Researcher: The binder covers a patch of helix, loop and strand on an ABM domain-containing protein from Pseudomonadota, lined with methionines and phenylalanines.

The target sequence is MIKTVEAFTYKLAVGTVPSAFVAANGKVNEWLKKQPGFLKRELSQLEDDSWLDIAHWKSAAEAKQAGEKFMTELSDCECMSMIDPDSNKMSHGELHLAI

The starting 94-residue minibinder is DEDDLRELIREFLRRYRKHRPRLRKIARRYRRRRRGGDDDDDDAALSDEDARELRAFAIMLYLFLSFSGFDPHYFVHYYLKKGGIEALLDLLLD

Predicted structure:
Amino acid sequence: MIKTVEAFTYKLAVGTVPSAFVAANGKVNEWLKKQPGFLKRELSQLEDDSWLDIAHWKSAAEAKQAGEKFMTELSDCECMSMIDPDSNKMSHGELHLAI
Amino acid sequence: DEDDLRELIREFLRRYRKHRPRLRKIARRYRRRRRGGDDDDDDAALSDEDARELRAFAIMLYLFLSFSGFDPHYFVHYYLKKGGIEALLDLLLD
Repeated sequence: MIKTVEAFTYKLAVGTVPSAFVAANGKVNEWLKKQPGFLKRELSQLEDDSWLDIAHWKSAAEAKQAGEKFMTELSDCECMSMIDPDSNKMSHGELHLAI
Repeated sequence: DEDDLRELIREFLRRYRKHRPRLRKIARRYRRRRRGGDDDDDDAALSDEDARELRAFAIMLYLFLSFSGFDPHYFVHYYLKKGGIEALLDLLLD
């Protein structure tokens, strides 16, 4: 069974404190835990101050279905206002190795 | 293609309609200040609160495009980096 990853890279809006951004993700995290096929989320700050935000799913179809519901179920999430929209990059991929 | 992008944006705006009245107020306020004022450098036309709301809009649209299978690179390049705030306002006021 091939698991799917969703990888976002982005920078925070100017003046955003990293710990405040992390704290603002509570609604997203609770919502994700309830989504069919959700496995885990990893949120890391990289050395260039960009962020790497990786979600793991049992299948691509489940990740897609969650993304389609995201607009209506998480439209009020505070953390979205903290991201610089010009900096976003999203990728999807197959997980081929985990140890 | 550009027609697919426009259709996806319309669908997004329909799903995001709960927030649209507030966003349209922000857009009208911003354009009124720029049209009626002298061109000075302060561009304080957006309050911090308005800017946060527009950032959330842009991020949510980005995610919607990406989850719909559309490569959002053209959205970022065409609307956010080249058109800046004005491109987002056009989407809201149509």

How do they meet?

Modeller: The binder's second helix lies across the target's Phe8, Phe70, Met71, Met80, Pro85 and Met90, while its first helix reaches the loop holding Ser75 and Asp76. Every structure here is computed, and every verdict on binding comes from a predicted score, not a measurement. Swaps are always in the binder, and each mutant is built on the incumbent, the best design so far.

Researcher: What about arginine in place of Ala56, leucine in place of Ala58 and glutamine in place of His73?

Modeller: This mutant comes out ahead in the prediction and becomes the incumbent. Arg56 keeps alanine's contacts and reaches the target's acidic Asp76, although the binder's Lys18 loses its salt bridge there. Leu58 stays against the target's Pro85, and Gln73 gains a hydrogen bond to the backbone of Asn88. No swap can be credited alone.

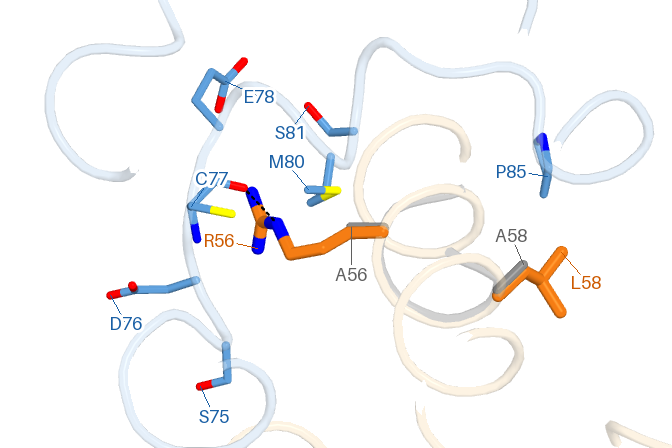
Arginine in place of Ala56 and leucine in place of Ala58 near target Asp76, Met80 and Pro85, with old side chains gray, new ones orange and target residues blue. In every panel, a dashed line is a polar contact in that particular model; only those that persist from model to model count as bonds in the text.

Researcher: And tyrosine in place of Arg55, methionine in place of Leu58 and threonine in place of Tyr62?

Modeller: They are predicted to be severely damaging. Tyr55 still touches the target's Ala13, Ser81 and Pro85, but lacks arginine's hydrogen bond to the Ser81 backbone. Met58 keeps Pro85, and Thr62 trades packing against Asn88 for a hydrogen bond.

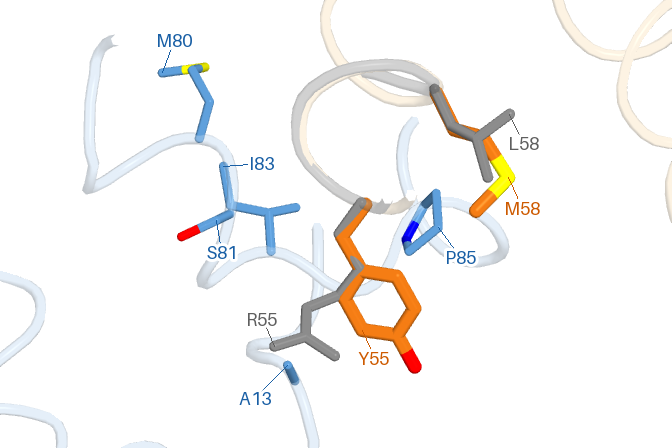
Tyrosine in place of Arg55 and methionine in place of Leu58, near target Ser81 and Pro85.

Researcher: Leucine in place of Arg55, glutamine in place of Met60 and tryptophan in place of Leu63?

Modeller: The mutant is far inferior by the score, and its placement is too uncertain to read contacts. Besides removing arginine, it puts a polar group where Met60 met the target's Phe70 and Met80, and a bulky ring where Leu63 met Phe8.

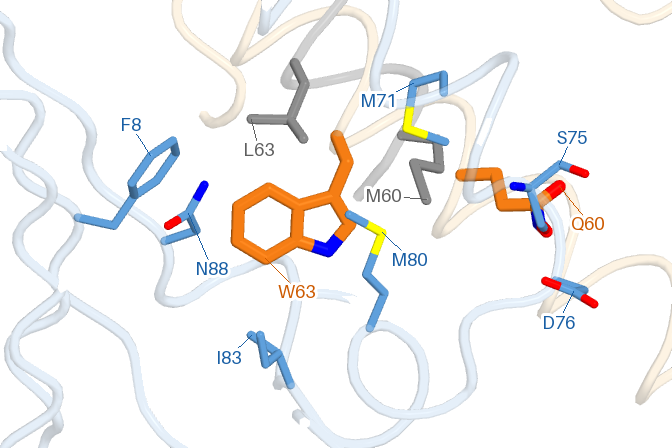
Tryptophan in place of Leu63 and glutamine in place of Met60, near target Phe8 and Met80.

Researcher: What does leucine in place of Arg55 do alone?

Modeller: It falls far behind in the prediction, again without a reliable pose. This swap suffices for a large loss, perhaps because leucine has neither arginine's reach nor a side-chain donor for the target's Ser81 backbone.

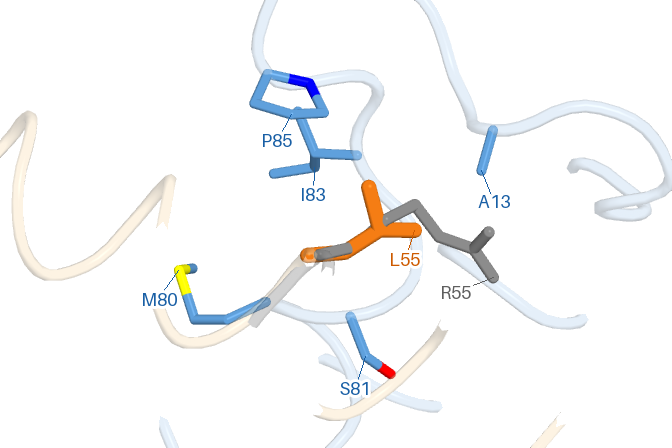
Leucine in place of Arg55, near target Ala13, Ser81 and Pro85.

Researcher: Methionine in place of Phe64?

Modeller: That is inferior by the score. Both side chains touch the target's Met71, but the binder's Met60 now loses the target's Ser75 and Met80. The rigid ring may help hold its neighbour in position.

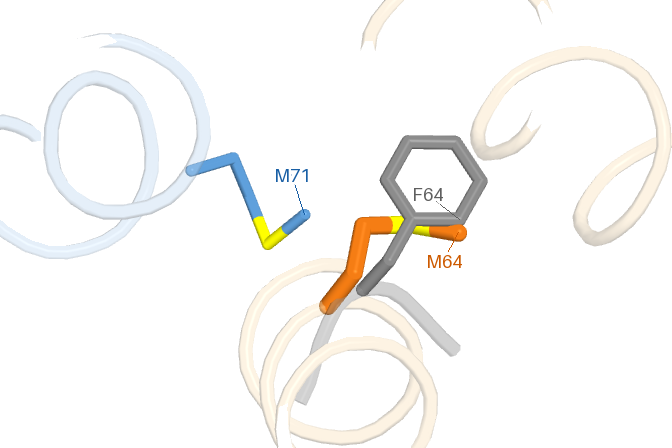
Methionine in place of Phe64, beside target Met71.

Researcher: How does glutamate in place of Arg55 fare?

Modeller: It is predicted to be highly damaging, and no trustworthy arrangement emerges. A carboxylate cannot donate a hydrogen bond to the target's Ser81 backbone, so polarity alone seems insufficient.

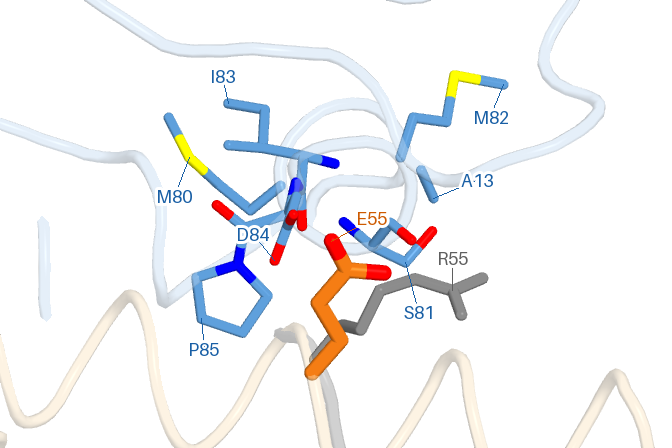
Glutamate in place of Arg55, laid onto the earlier design's pose near target Ser81 and Asp84.

Researcher: Glutamate in place of Arg56, isoleucine in place of Leu63 and tyrosine in place of Phe67?

Modeller: The set is predicted to be tolerated, with no real gain, so the incumbent stays. Glu56 hydrogen-bonds to the backbone of the target's Asp76 and Cys77, but brings like charges together at Asp76. Ile63 keeps Phe8 and Phe70, and Tyr67 adds a hydrogen bond to Glu6. Gains and costs may cancel.

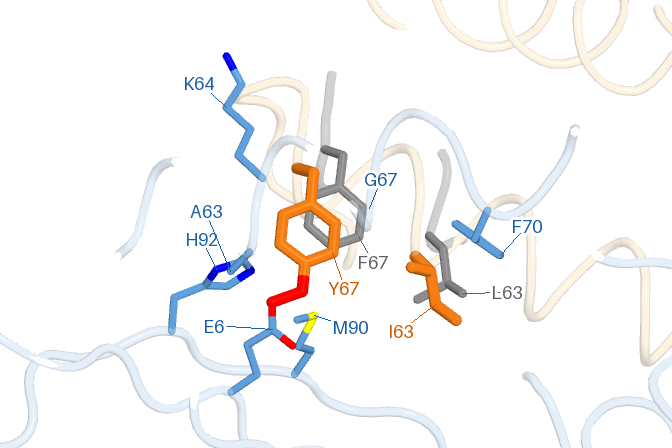
Tyrosine in place of Phe67 and isoleucine in place of Leu63, near target Glu6 and Phe70.

Researcher: Leucine in place of Lys18, phenylalanine in place of Arg55 and glutamate in place of Phe64?

Modeller: This one comes out far behind in the prediction, with no dependable pose. Lys18 only grazed the target's Ser75. Losing Arg55 could explain the drop, though a charge beside the target's nonpolar Met71 may contribute.

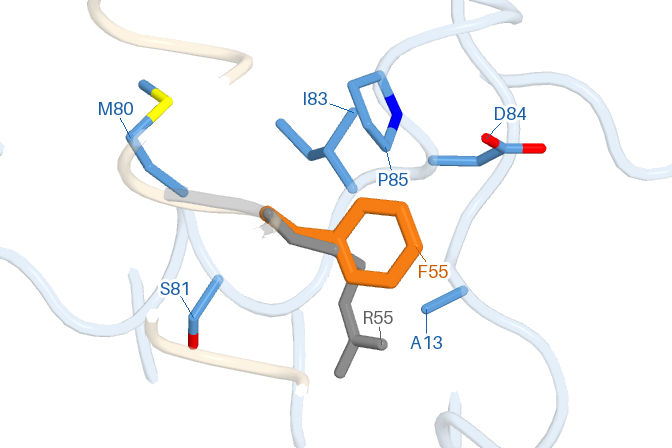
Phenylalanine in place of Arg55, laid onto the earlier design's pose near target Ser81 and Pro85.

Researcher: Tyrosine in place of Ser66?

Modeller: The swap is predicted to be advantageous and joins the incumbent. Serine scarcely reached the target's Met90. Tyrosine lies along Met90, Ser91 and His92, hydrogen-bonding to the histidine's backbone and side chain. A large ring with a polar tip appears to suit this strand, even though the binder's Phe67 loses Met90.

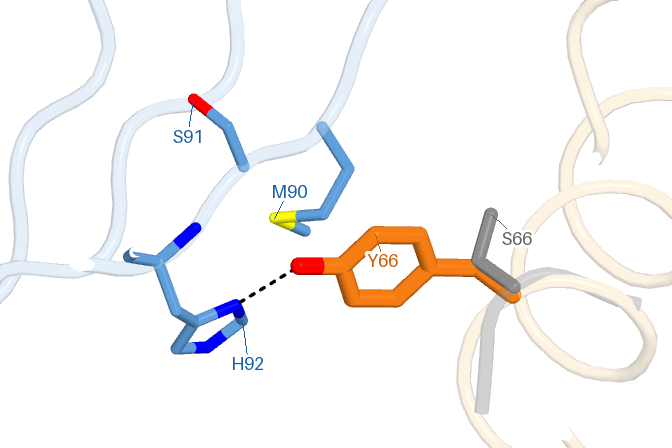
Tyrosine in place of Ser66, beside target Met90, Ser91 and His92.

Researcher: Alanine in place of Leu80?

Modeller: It comes out level in the prediction and is not kept. Leucine's contacts with the target's Pro85 and Asp86 disappear, suggesting that this third-helix position contributes little.

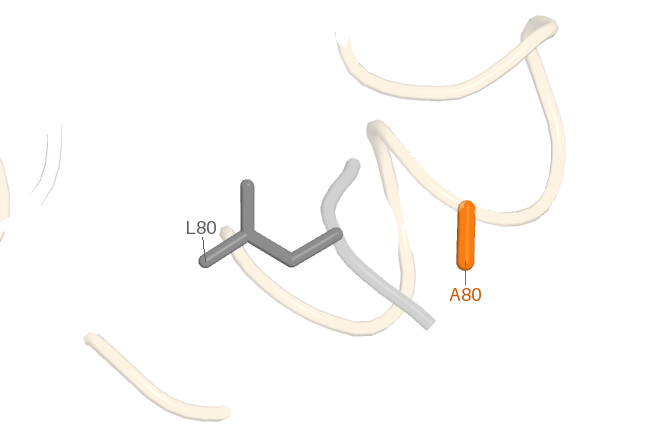
Alanine in place of Leu80, with the old binder laid onto the new pose and no target residue close enough to draw.

Researcher: Glutamate in place of Phe12, phenylalanine in place of Tyr16 and tyrosine in place of Phe64?

Modeller: By the score, the mutant is inferior. Glu12 largely gives up the target's Met71, Phe16 loses tyrosine's hydrogen bond to the Ser75 backbone, and Tyr64 still touches Met71. Either loss could matter.

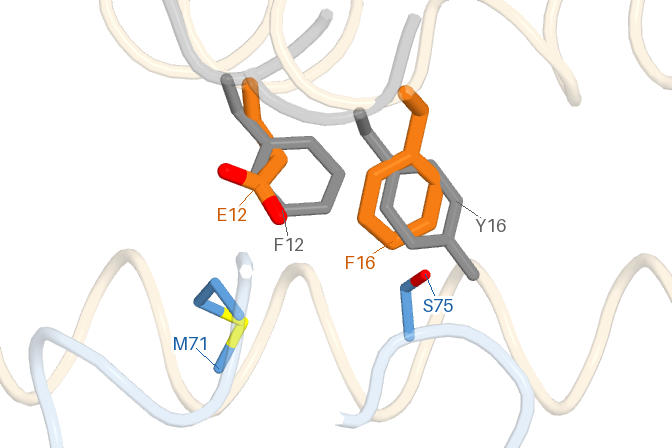
Phenylalanine in place of Tyr16 and glutamate in place of Phe12, near target Met71 and Ser75.

Researcher: Leucine in place of Lys81?

Modeller: It is predicted to be tolerated, without displacing the incumbent. Either side chain rests against the target's Asp86, so the positive charge seems dispensable.

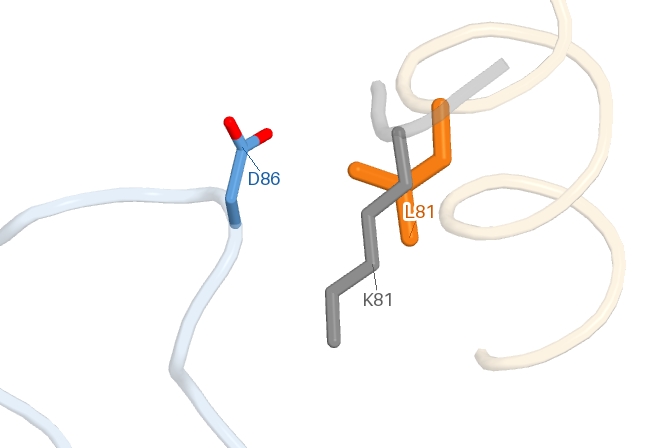
Leucine in place of Lys81, beside target Asp86.

Researcher: Methionine in place of Ile59, phenylalanine in place of Leu63 and alanine in place of Pro72?

Modeller: This mutant is superior by the score, and all its swaps carry forward. Met59 keeps isoleucine's contacts and extends to the target's Phe8. Phe63 adds Met80 and Met90 to Phe8 and Phe70. Position 72 makes no lasting contact either way. Better filling of the hydrophobic centre is a plausible cause, though no swap is isolated.

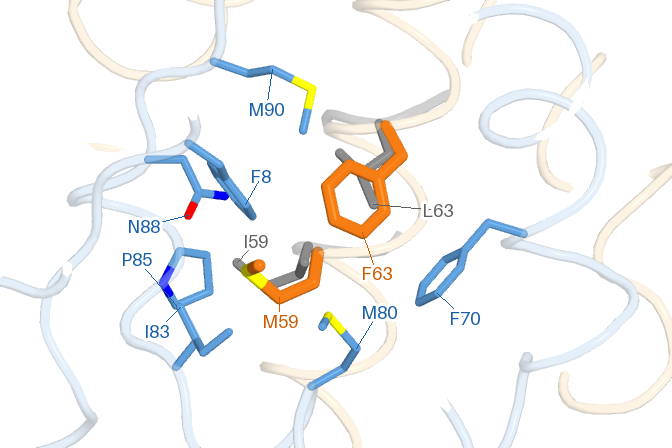
Methionine in place of Ile59 and phenylalanine in place of Leu63, near target Phe8, Phe70 and Met80.

Researcher: Leucine in place of Lys18, methionine in place of Phe64 and leucine in place of Phe67?

Modeller: Together they are predicted to be very damaging. Leu18 forfeits the salt bridge that lysine makes with the target's Asp76 in this incumbent. Leu67 touches Gly67 and Glu68 of the target but loses Lys64, Met90 and His92. Met64, already unfavourable alone, still meets Met71.

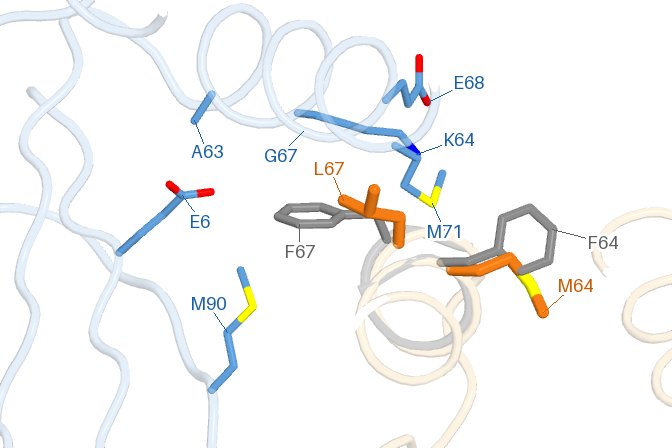
Leucine in place of Phe67 and methionine in place of Phe64, near target Lys64, Met71 and Met90.

Researcher: Valine in place of Ile85?

Modeller: The score is essentially unchanged, and the incumbent stands. Neither side chain at this fourth-helix position steadily touches the target.

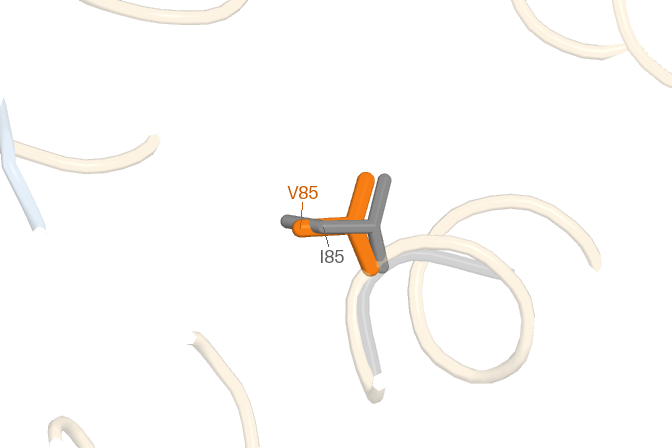
Valine in place of Ile85, with no target residue close enough to draw.

Researcher: Proline in place of Arg55?

Modeller: It comes out behind in the prediction. Proline keeps the target's Pro85 but loses Ala13 and Ser81, hydrogen bond included. The contacts don't explain why this helix-straining residue costs less than leucine or glutamate did, though the incumbent has changed since.

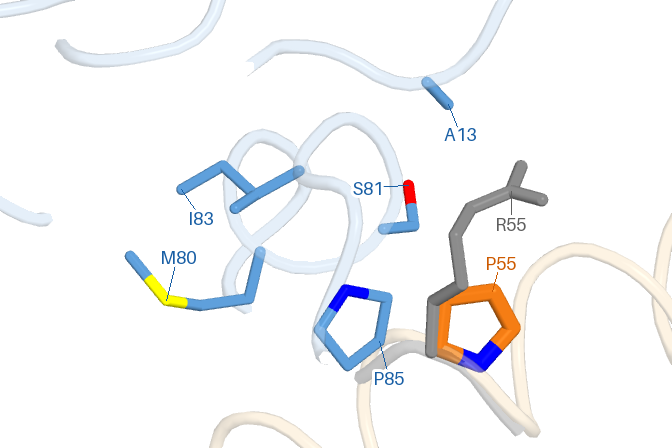
Proline in place of Arg55, near target Ser81 and Pro85.

Researcher: Isoleucine in place of Met59, asparagine in place of Met60 and methionine in place of Tyr62?

Modeller: The combination is inferior by the score. Ile59 no longer reaches the target's Phe8. Asn60 hydrogen-bonds to the Ser75 backbone but abandons Phe70, Met71 and Met80, while Met62 loses tyrosine's bond to the Met90 backbone. The new polar contact apparently cannot repay these losses.

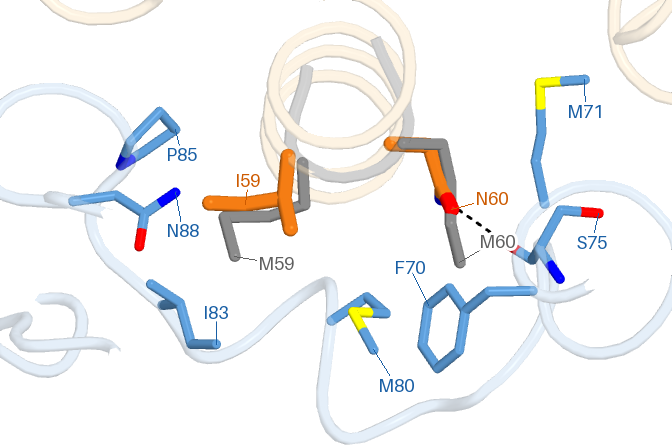
Isoleucine in place of Met59 and asparagine in place of Met60, near target Phe70, Ser75 and Met80.

Researcher: Asparagine in place of Ser68?

Modeller: It comes out even in the prediction and is not adopted. Neither residue consistently contacts the target.

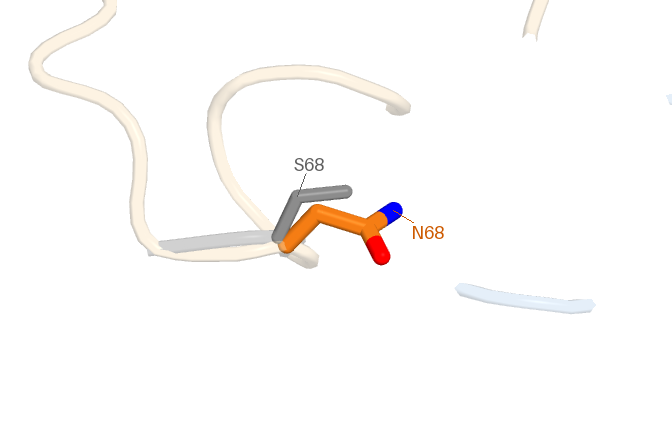
Asparagine in place of Ser68, with no target residue close enough to draw.

Researcher: Which design is best overall?

Modeller: The one carrying Arg56, Leu58, Met59, Phe63, Tyr66, Ala72 and Gln73. It comes out far ahead of the start in the prediction, with a confidently modelled interface.

Its sequence is DEDDLRELIREFLRRYRKHRPRLRKIARRYRRRRRGGDDDDDDAALSDEDARELRRFLMMLYFFLYFSGFDAQYFVHYYLKKGGIEALLDLLLD

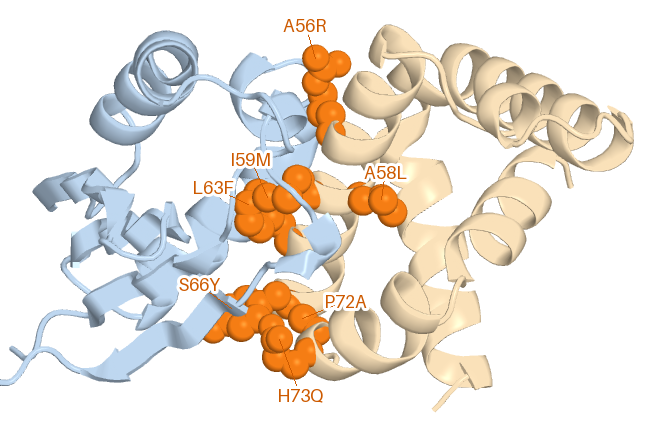
The final complex, with the target pale blue, the binder pale orange and side chains that differ from the start as orange spheres.

Researcher: What does this target want from a binder?

Modeller: The predictions favor a helix with large nonpolar side chains at its centre. The binder's Met59, Met60 and Phe63 cover the target's Phe8, Phe70 and Met80, flanked by aromatic rings at binder positions 62, 64 and 67. Hydrogen bonds secure the edges, from the binder's Arg55 to the target's Ser81 backbone and from its Tyr66 to the target's His92. Single swaps support Arg55, Phe64 and Tyr66, while the other preferences rest on combinations.

Binder positions 68, 80, 81 and 85 accept the swaps tried. The predictions argue against replacing Arg55 or Phe64 and, less certainly, against making position 60 polar, charging the side chains facing the target's Met71, or shrinking Phe67.